The surface this nanobody covers on its target, a bacterial DUF559 domain-containing protein, runs from a stretch near the N-terminus, across a helix bearing both aliphatic and polar side chains, to a hydrophobic loop near the C-terminus. All structures and binding outcomes described here come from computational prediction, not from experiment.

Target sequence: MYHRIITNANDGHKCDSISEAIIDNWLSKNKIPHERNKSYPNSKHLADWILPEKNIFVEYFGLARDSKRYDETIKLKRNICRKSGIKLIEIYPENVYPVLSLDKILKRA

Starting nanobody: EVQLVESGGGLVQAGESLRLSCAASGSSGSIDFMGWYRQPPGKQREGVAAIISDGEEVYAESVKGRFAISKANAKNTVYLQMNSLRPEDTAVYYCKVFIRYILYWGQGTQVTVSS

Predicted complex (target, then binder):
Amino acid sequence: MYHRIITNANDGHKCDSISEAIIDNWLSKNKIPHERNKSYPNSKHLADWILPEKNIFVEYFGLARDSKRYDETIKLKRNICRKSGIKLIEIYPENVYPVLSLDKILKRA
Amino acid sequence: EVQLVESGGGLVQAGESLRLSCAASGSSGSIDFMGWYRQPPGKQREGVAAIISDGEEVYAESVKGRFAISKANAKNTVYLQMNSLRPEDTAVYYCKVFIRYILYWGQGTQVTVSS
Repeated sequence: MYHRIITNANDGHKCDSISEAIIDNWLSKNKIPHERNKSYPNSKHLADWILPEKNIFVEYFGLARDSKRYDETIKLKRNICRKSGIKLIEIYPENVYPVLSLDKILKRA
Repeated sequence: EVQLVESGGGLVQAGESLRLSCAASGSSGSIDFMGWYRQPPGKQREGVAAIISDGEEVYAESVKGRFAISKANAKNTVYLQMNSLRPEDTAVYYCKVFIRYILYWGQGTQVTVSS
């Protein structure tokens, strides 16, 4: 389990991990507008990114399947998005490692 | 069969430098991801620096400008040059690599920075 550590992306965003900075840099290289830490509707939970012109939330679920509490949060976020008509794009460690492979999940956004 | 051997740690005074090495042996495949992580006393492991497959480097904010990650592909070795060391850099340092979709961690090397 990793401690959250500020990791600056090239666009100046302060990410919470190496993995998030890698993803943020990919969004910048592909010229995809993105903002960090947008609140979910009626919730204190934050999305890792929003793609503002498309109203799409993007999450890196780096600890998926590591604890029941984390996985329940994933289900909660999915449910909020479903009820609110927000598209949620979920990124998992397998999409970042060993080689970054975000084209199929983010370019269709 | 793949083994990661970390070296270069030790005890130094604040302001000094160390160079960590992580050598992968027993591999015929290329390394797709190389990273350095550390575990400070009483804390959880945290990311320090990484090189992804296209050569892009990423650094934790606390080490950017002081630490430099690099690799020697012909030797399957990744390095971490640590300059201007601070007591807060005291930790066990681990290398992390992916080879053919398999994750490997090094054994850990202690770095202790006295004030």

Residues are numbered sequentially along each chain, without an antibody numbering scheme. At the outset, the binder's CDR1 and CDR3 meet the target loop at Tyr97, Pro98 and Val99. CDR2 covers target helix residues Ile18, Ile22, Asn25 and Lys29, and the framework reaches the N-terminal stretch. Each design makes changes to the template, the best nanobody up to that point, and is compared with it.

Phe33→Val, in CDR1, leaves predicted binding about the same. The phenyl ring rests against target Tyr97; valine keeps that contact and adds Pro98, while binder Asp32 loses touch with target Val99. Gain and loss may offset each other, and the template keeps phenylalanine.

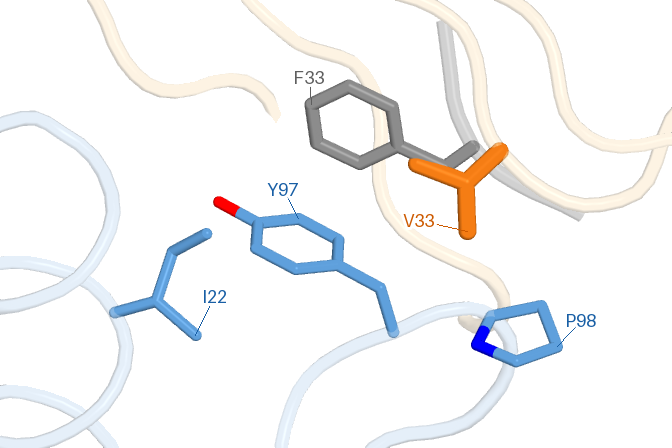
Phe33→Val beside target Ile22, Tyr97 and Pro98, with the old side chain gray, the new one orange and target residues blue. Each close-up shows one of several predicted models, with close polar atoms joined by dashes; the text follows the consensus of the predictions, so the two can differ.

Phe33→Leu is strongly disfavored by the calculation. The model can no longer place the binder reliably, so no contact can be assigned in place of the one with target Tyr97. Since the smaller valine is tolerated, shape may matter more here than size or hydrophobicity.

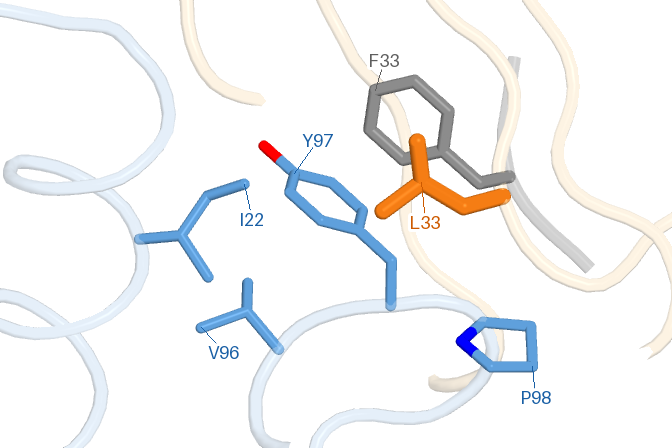
Phe33→Leu with target Ile22, Val96, Tyr97 and Pro98.

Glu56→Asp, in CDR2, is predicted to boost binding. Glutamate forms a hydrogen bond to target Asn25 and a salt bridge with Lys29, whereas aspartate simply lies against Lys29. Meanwhile, binder Tyr59 gains a backbone hydrogen bond with target Asn8, suggesting that the shorter acid lets CDR2 settle against that strand. This design becomes the template.

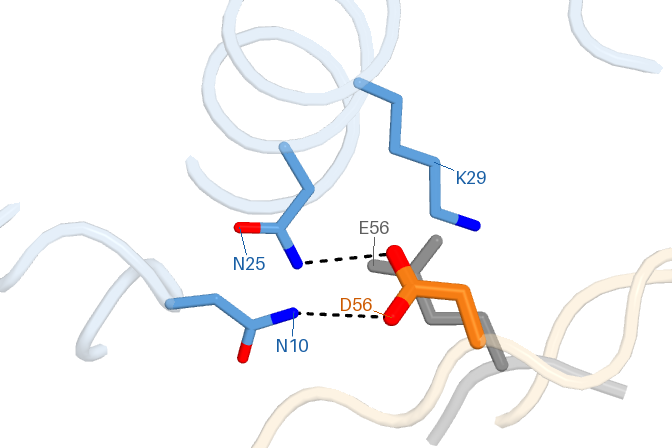
Glu56→Asp with target Asn10, Asn25 and Lys29.

With Ile52→Leu, also in CDR2, the predicted effect is negative. Both isomers touch Ile22 on the target helix, so the contacts do not explain the difference. Isoleucine's branch near the backbone may suit the local conformation better, and it stays.

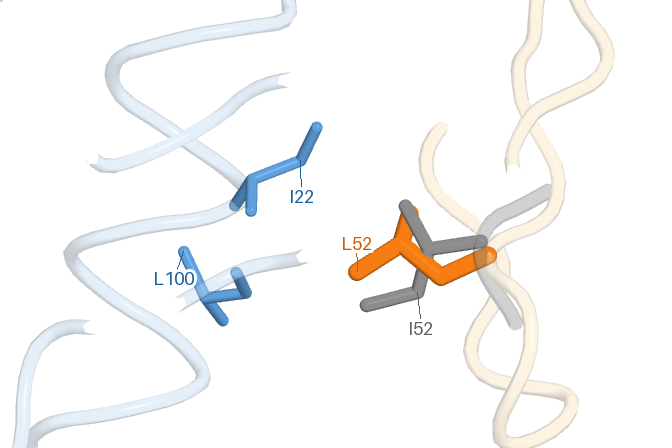
Ile52→Leu with target Ile22 and Leu100.

Phe33→Asp/Phe98→Met/Tyr101→Gly is a far poorer predicted binder, with no dependable binding geometry. In the template, these CDR1 and CDR3 rings together cover target Tyr97 and Pro98. Removing them all and putting a charge beside a hydrophobic patch plausibly undoes the fit, though the blame cannot be apportioned.

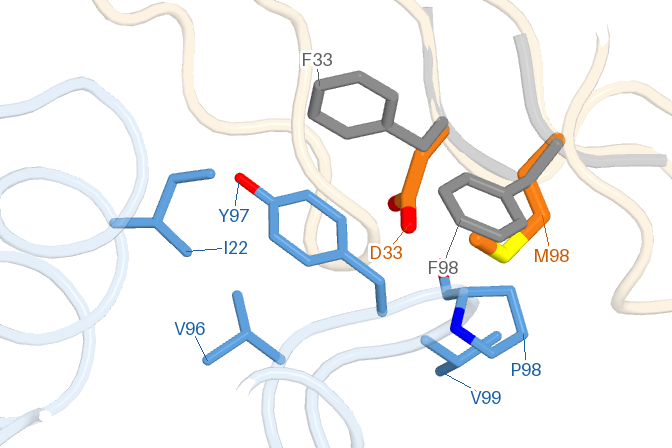
Phe33→Asp and Phe98→Met, laid onto the template's pose, with target Ile22, Val96, Tyr97, Pro98 and Val99.

Ala50→Ile/Asp56→Ile/Phe98→Tyr is predicted to diminish binding sharply, and the binder's placement becomes uncertain. Extra bulk at CDR2 position 50 may crowd target Ile18, which alanine already touches, and position 56 loses its charge beside target Lys29. The hydroxyl added near the target loop cannot be judged separately.

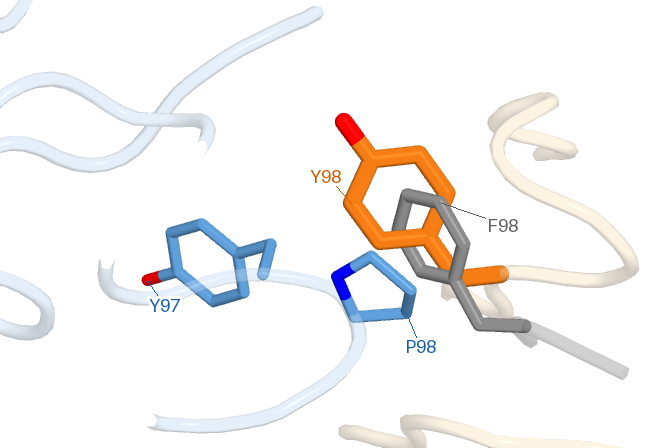
Phe98→Tyr with target Tyr97 and Pro98.

The calculation heavily disfavors Asp56→His/Glu57→Gln/Tyr59→His and finds no convincing complex. In the template, Asp56 meets target Lys29, Glu57 only grazes Asn10 and Asn25, and Tyr59 bonds to Asn8 through its backbone. Stripping two acids from CDR2 may weaken its attraction to the lysine.

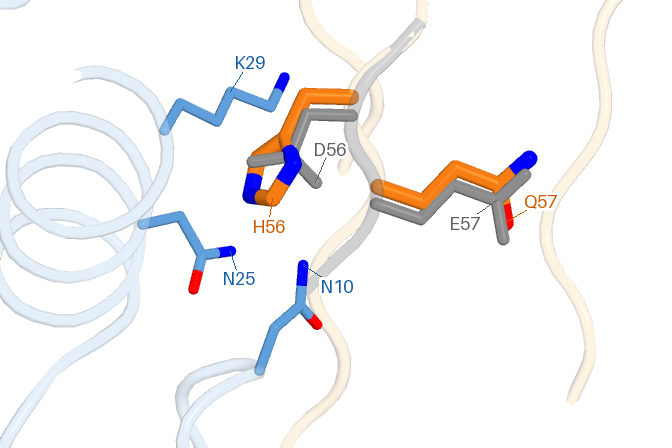
Asp56→His and Glu57→Gln, laid onto the template's pose, with target Asn10, Asn25 and Lys29.

Val58→Trp, a single change in CDR2, has a large negative predicted effect. Valine nestles among Ile18, Ala21 and Ile22 of the target helix, while tryptophan yields no reliable arrangement. An indole ring is probably too large for so close a fit.

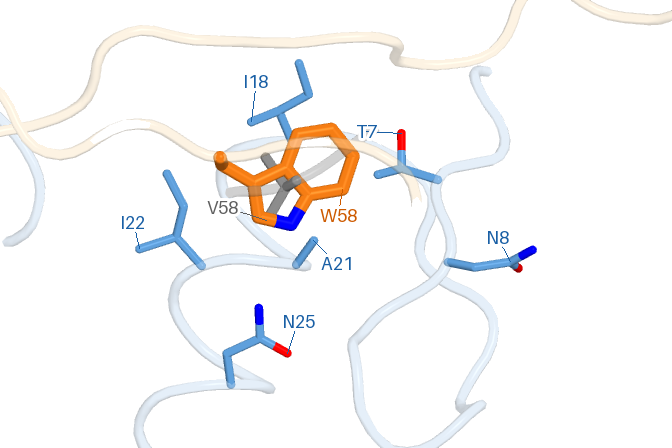
Val58→Trp with target Thr7, Asn8, Ile18, Ala21, Ile22 and Asn25.

Phe33→Asp/Val58→Ile/Tyr59→Trp is also a much poorer predicted binder, and its position on the target is unresolved. It puts an acid where a ring meets target Tyr97, and enlarges the residues facing the helix and pairing with target Asn8. Either the charge or the crowding could be responsible.

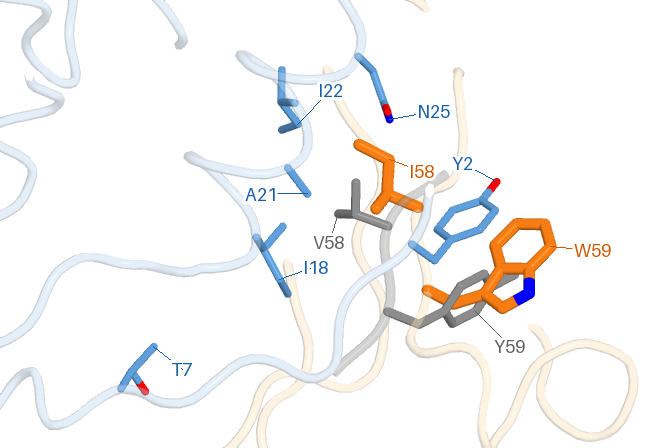
Val58→Ile and Tyr59→Trp with target Tyr2, Thr7, Ile18, Ala21, Ile22 and Asn25.

For Asp32→Asn/Ala50→Ser/Asp56→Glu, the predicted effect is strongly negative, again without a trustworthy complex. These modest changes remove a charge beside target Pro98 and Val99, set a hydroxyl against Ile18, and restore the longer acid near Lys29. Glutamate is compatible with the starting pose, so it seems unlikely to explain the whole loss.

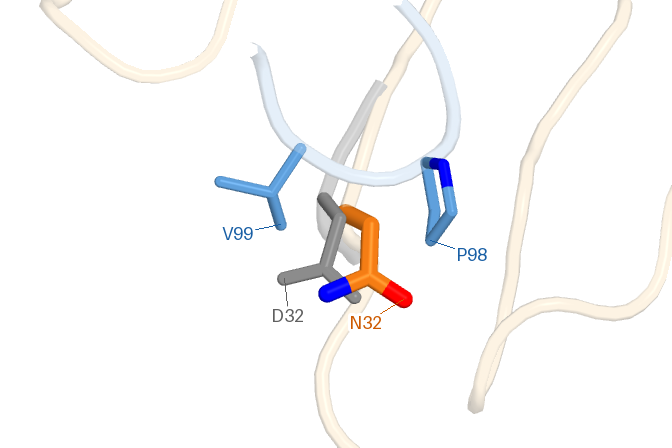
Asp32→Asn, laid onto the template's pose, with target Pro98 and Val99.

Asp32→Pro/Tyr59→Asn/Tyr101→His is a better predicted binder. Proline keeps the contacts with target Pro98 and Val99, asparagine preserves the backbone bond to Asn8, and histidine still lies against Pro98. Binder Val58 now also reaches target Thr7. A rigid, nonpolar proline may suit the hydrophobic loop better than an acid, but no change is tested alone. All three enter the template, in which Asp56 hydrogen-bonds to target Asn10 and Asn25.

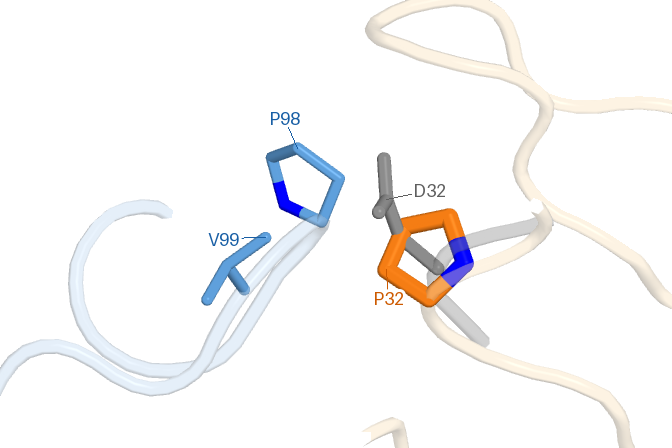
Asp32→Pro with target Pro98 and Val99.

Phe98→Tyr, made alone in CDR3, has essentially no predicted effect. Either ring covers target Tyr97 and Pro98, and a new hydrogen bond from framework Glu46 to target His3 brings no clear advantage. The hydroxyl appears to be tolerated, but the template is unchanged.

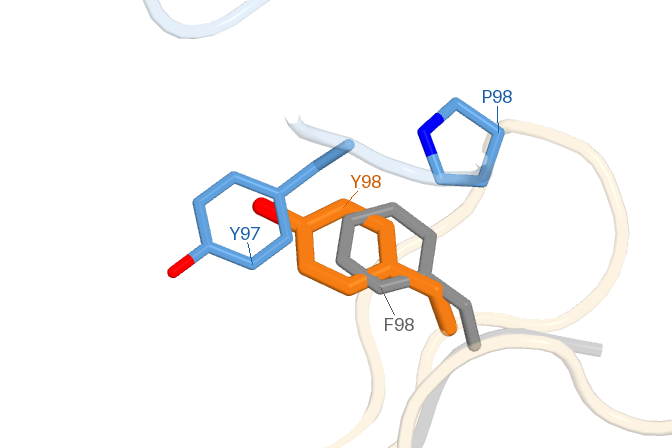
Phe98→Tyr with target Tyr97 and Pro98.

Pro32→Ser/Phe33→Met/Asn59→Tyr is predicted to diminish binding greatly. Methionine spreads over target Val96, Tyr97 and Pro98, but serine only brushes Pro98, and tyrosine lacks the backbone bond to Asn8. Binder Tyr37 also leaves target Ile18, and Asp56 leaves Asn25. Because Tyr59 makes that backbone bond in an earlier template, the losses suggest a shift of the whole binder.

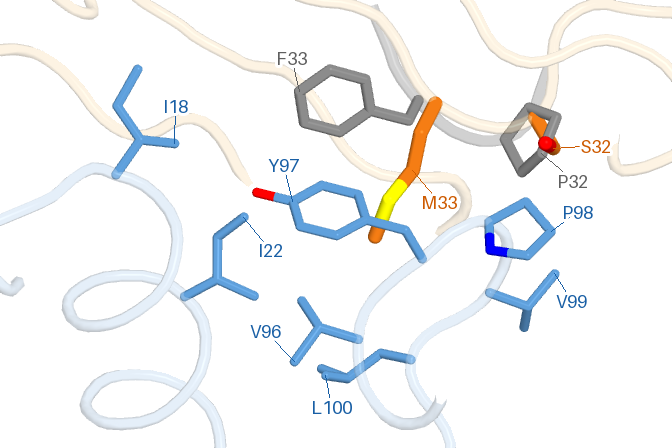
Phe33→Met and Pro32→Ser with target Ile18, Ile22 and the loop from Val96 to Leu100.

Pro32→Leu/Asp56→Asn/Val58→Ala is strongly disfavored by the calculation. Leucine keeps proline's partners, but alanine retains only target Ile18, giving up Thr7, Ala21 and Ile22. Asparagine still bonds to target Asn25 but trades Asn10 for the backbone of Ile22. Binder Asp54 loses its salt bridge with target Lys29, and Glu46 its contact with Ile5. New contacts with target Leu100 and Asn25 apparently cannot make up for a looser hold on the helix.

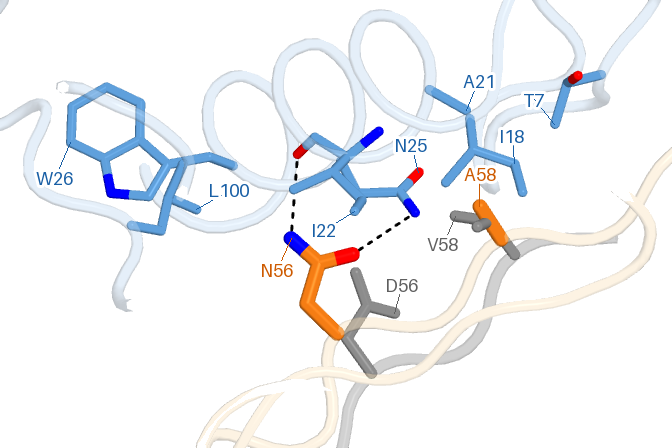
Val58→Ala and Asp56→Asn with target Thr7, Ile18, Ala21, Ile22, Asn25, Trp26 and Leu100.

Pro32→Ala/Phe33→Ile/His101→Arg gives a far poorer predicted binder. Alanine touches target Val99 but not Pro98, isoleucine adds Val96 to Tyr97, and arginine stays against Pro98. Binder Asp56 also fits less closely against target Asn25. These small differences do not readily account for so large a drop.

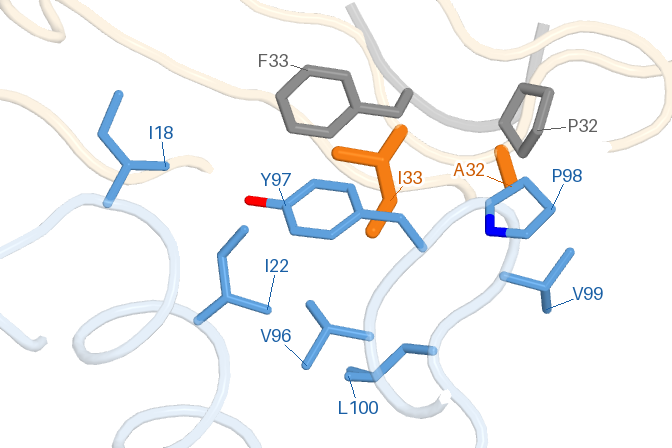
Phe33→Ile and Pro32→Ala with target Ile18, Ile22 and the loop from Val96 to Leu100.

The predicted effect of Phe33→Met/Asp56→Glu/Ile99→Val is severely negative, leaving the binding mode undefined. The design replaces the ring at target Tyr97 and lengthens the acid that bonds to Asn10 and Asn25. Those changes are the likelier causes, since Ile99, in CDR3, has no steady partner on the target.

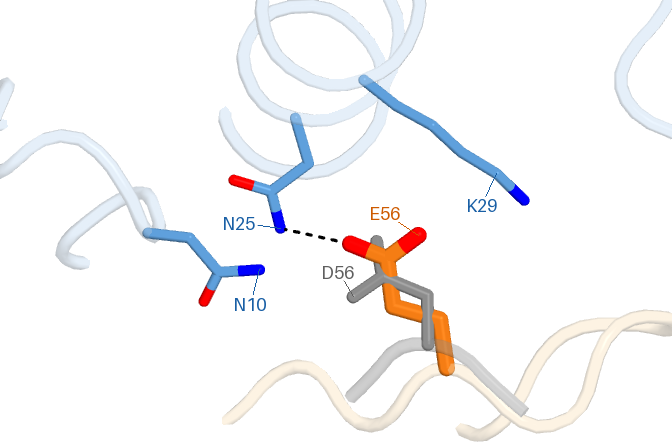
Asp56→Glu with target Asn10, Asn25 and Lys29.

Pro32→Lys/Asn59→Asp/Phe98→Asn is disfavored by the calculation. Lysine maintains contact with target Pro98 and Val99, and aspartate keeps the backbone bond to Asn8. Asparagine, however, reaches only Pro98 where phenylalanine also covers Tyr97. The missing ring is a plausible cause, though the new charges may contribute.

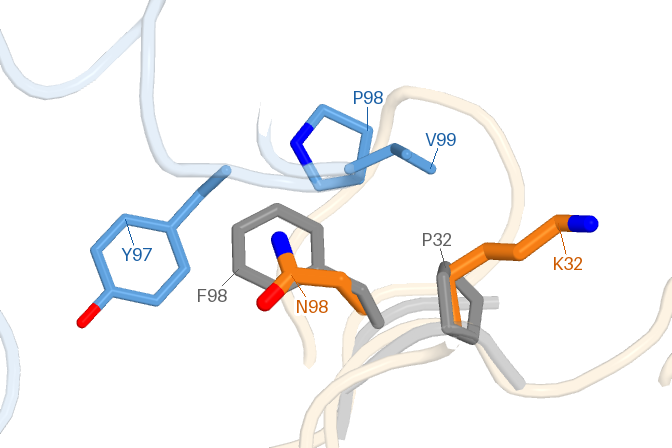
Phe98→Asn and Pro32→Lys with target Tyr97, Pro98 and Val99.

Met34→Ala/Glu57→Val/Phe98→Tyr is favored by the calculation and becomes the template. Position 34, in CDR1, has no steady target contact before or after, position 57 still only skims target Asn10 and Asn25, and tyrosine keeps Tyr97 and Pro98. What is new is that binder Phe33 reaches target Ile22. Since Phe98→Tyr alone is neutral, the gain probably involves one or both of the other changes, perhaps by letting the loops resettle.

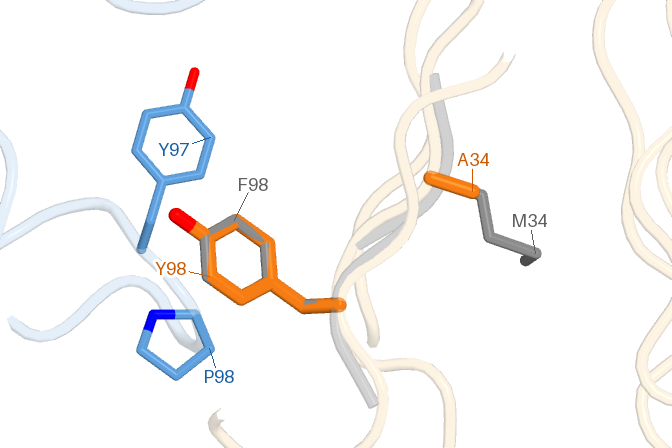
Phe98→Tyr and Met34→Ala with target Tyr97 and Pro98.

This design is the best overall, a far better predicted binder than the starting nanobody, with a confidently modelled interface. It carries Asp32→Pro/Met34→Ala/Glu56→Asp/Glu57→Val/Tyr59→Asn/Phe98→Tyr/Tyr101→His.

Final nanobody: EVQLVESGGGLVQAGESLRLSCAASGSSGSIPFAGWYRQPPGKQREGVAAIISDGDVVNAESVKGRFAISKANAKNTVYLQMNSLRPEDTAVYYCKVYIRHILYWGQGTQVTVSS

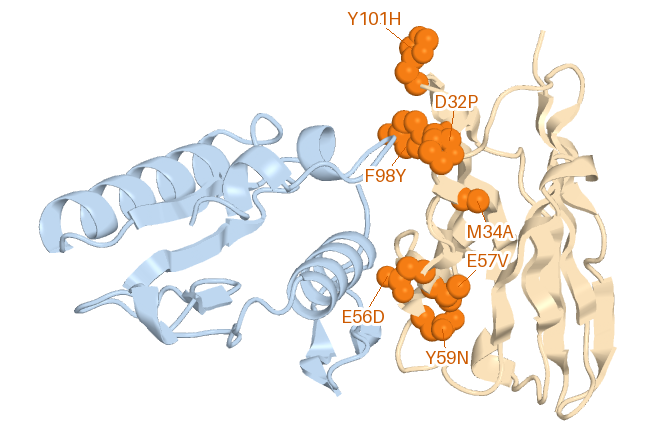
The whole final complex, with the target pale blue, the binder pale orange and side chains that differ from the start as orange spheres.

Against the target's Tyr97–Val99 loop, the predictions favor nonpolar and ring-shaped side chains: Pro32, Phe33 (valine is tolerated in the starting design), phenylalanine or tyrosine at 98, and His101. Against target Ile18, Ala21 and Ile22, they favor closely fitting aliphatic residues, namely Ala50, Ile52 and Val58, with framework Tyr37 alongside. The helix's polar end is matched by short acids, as binder Asp54 and Asp56 pair with target Lys29, and Asp56 also bonds to Asn10 and Asn25. Along the N-terminal stretch, the backbones of binder Asn59 and Glu61 bond to target Asn8 and Ile6, and the Glu61 side chain pairs with Lys14.

The predictions argue against leucine at binder position 33 or 52, tryptophan at 58 and the longer acid at 56. Less firmly, because these changes come only in combinations, they disfavor an acid at 33, a larger or polar residue at 50, loss of the charge at 56, alanine at 58 and removal of the ring at 98.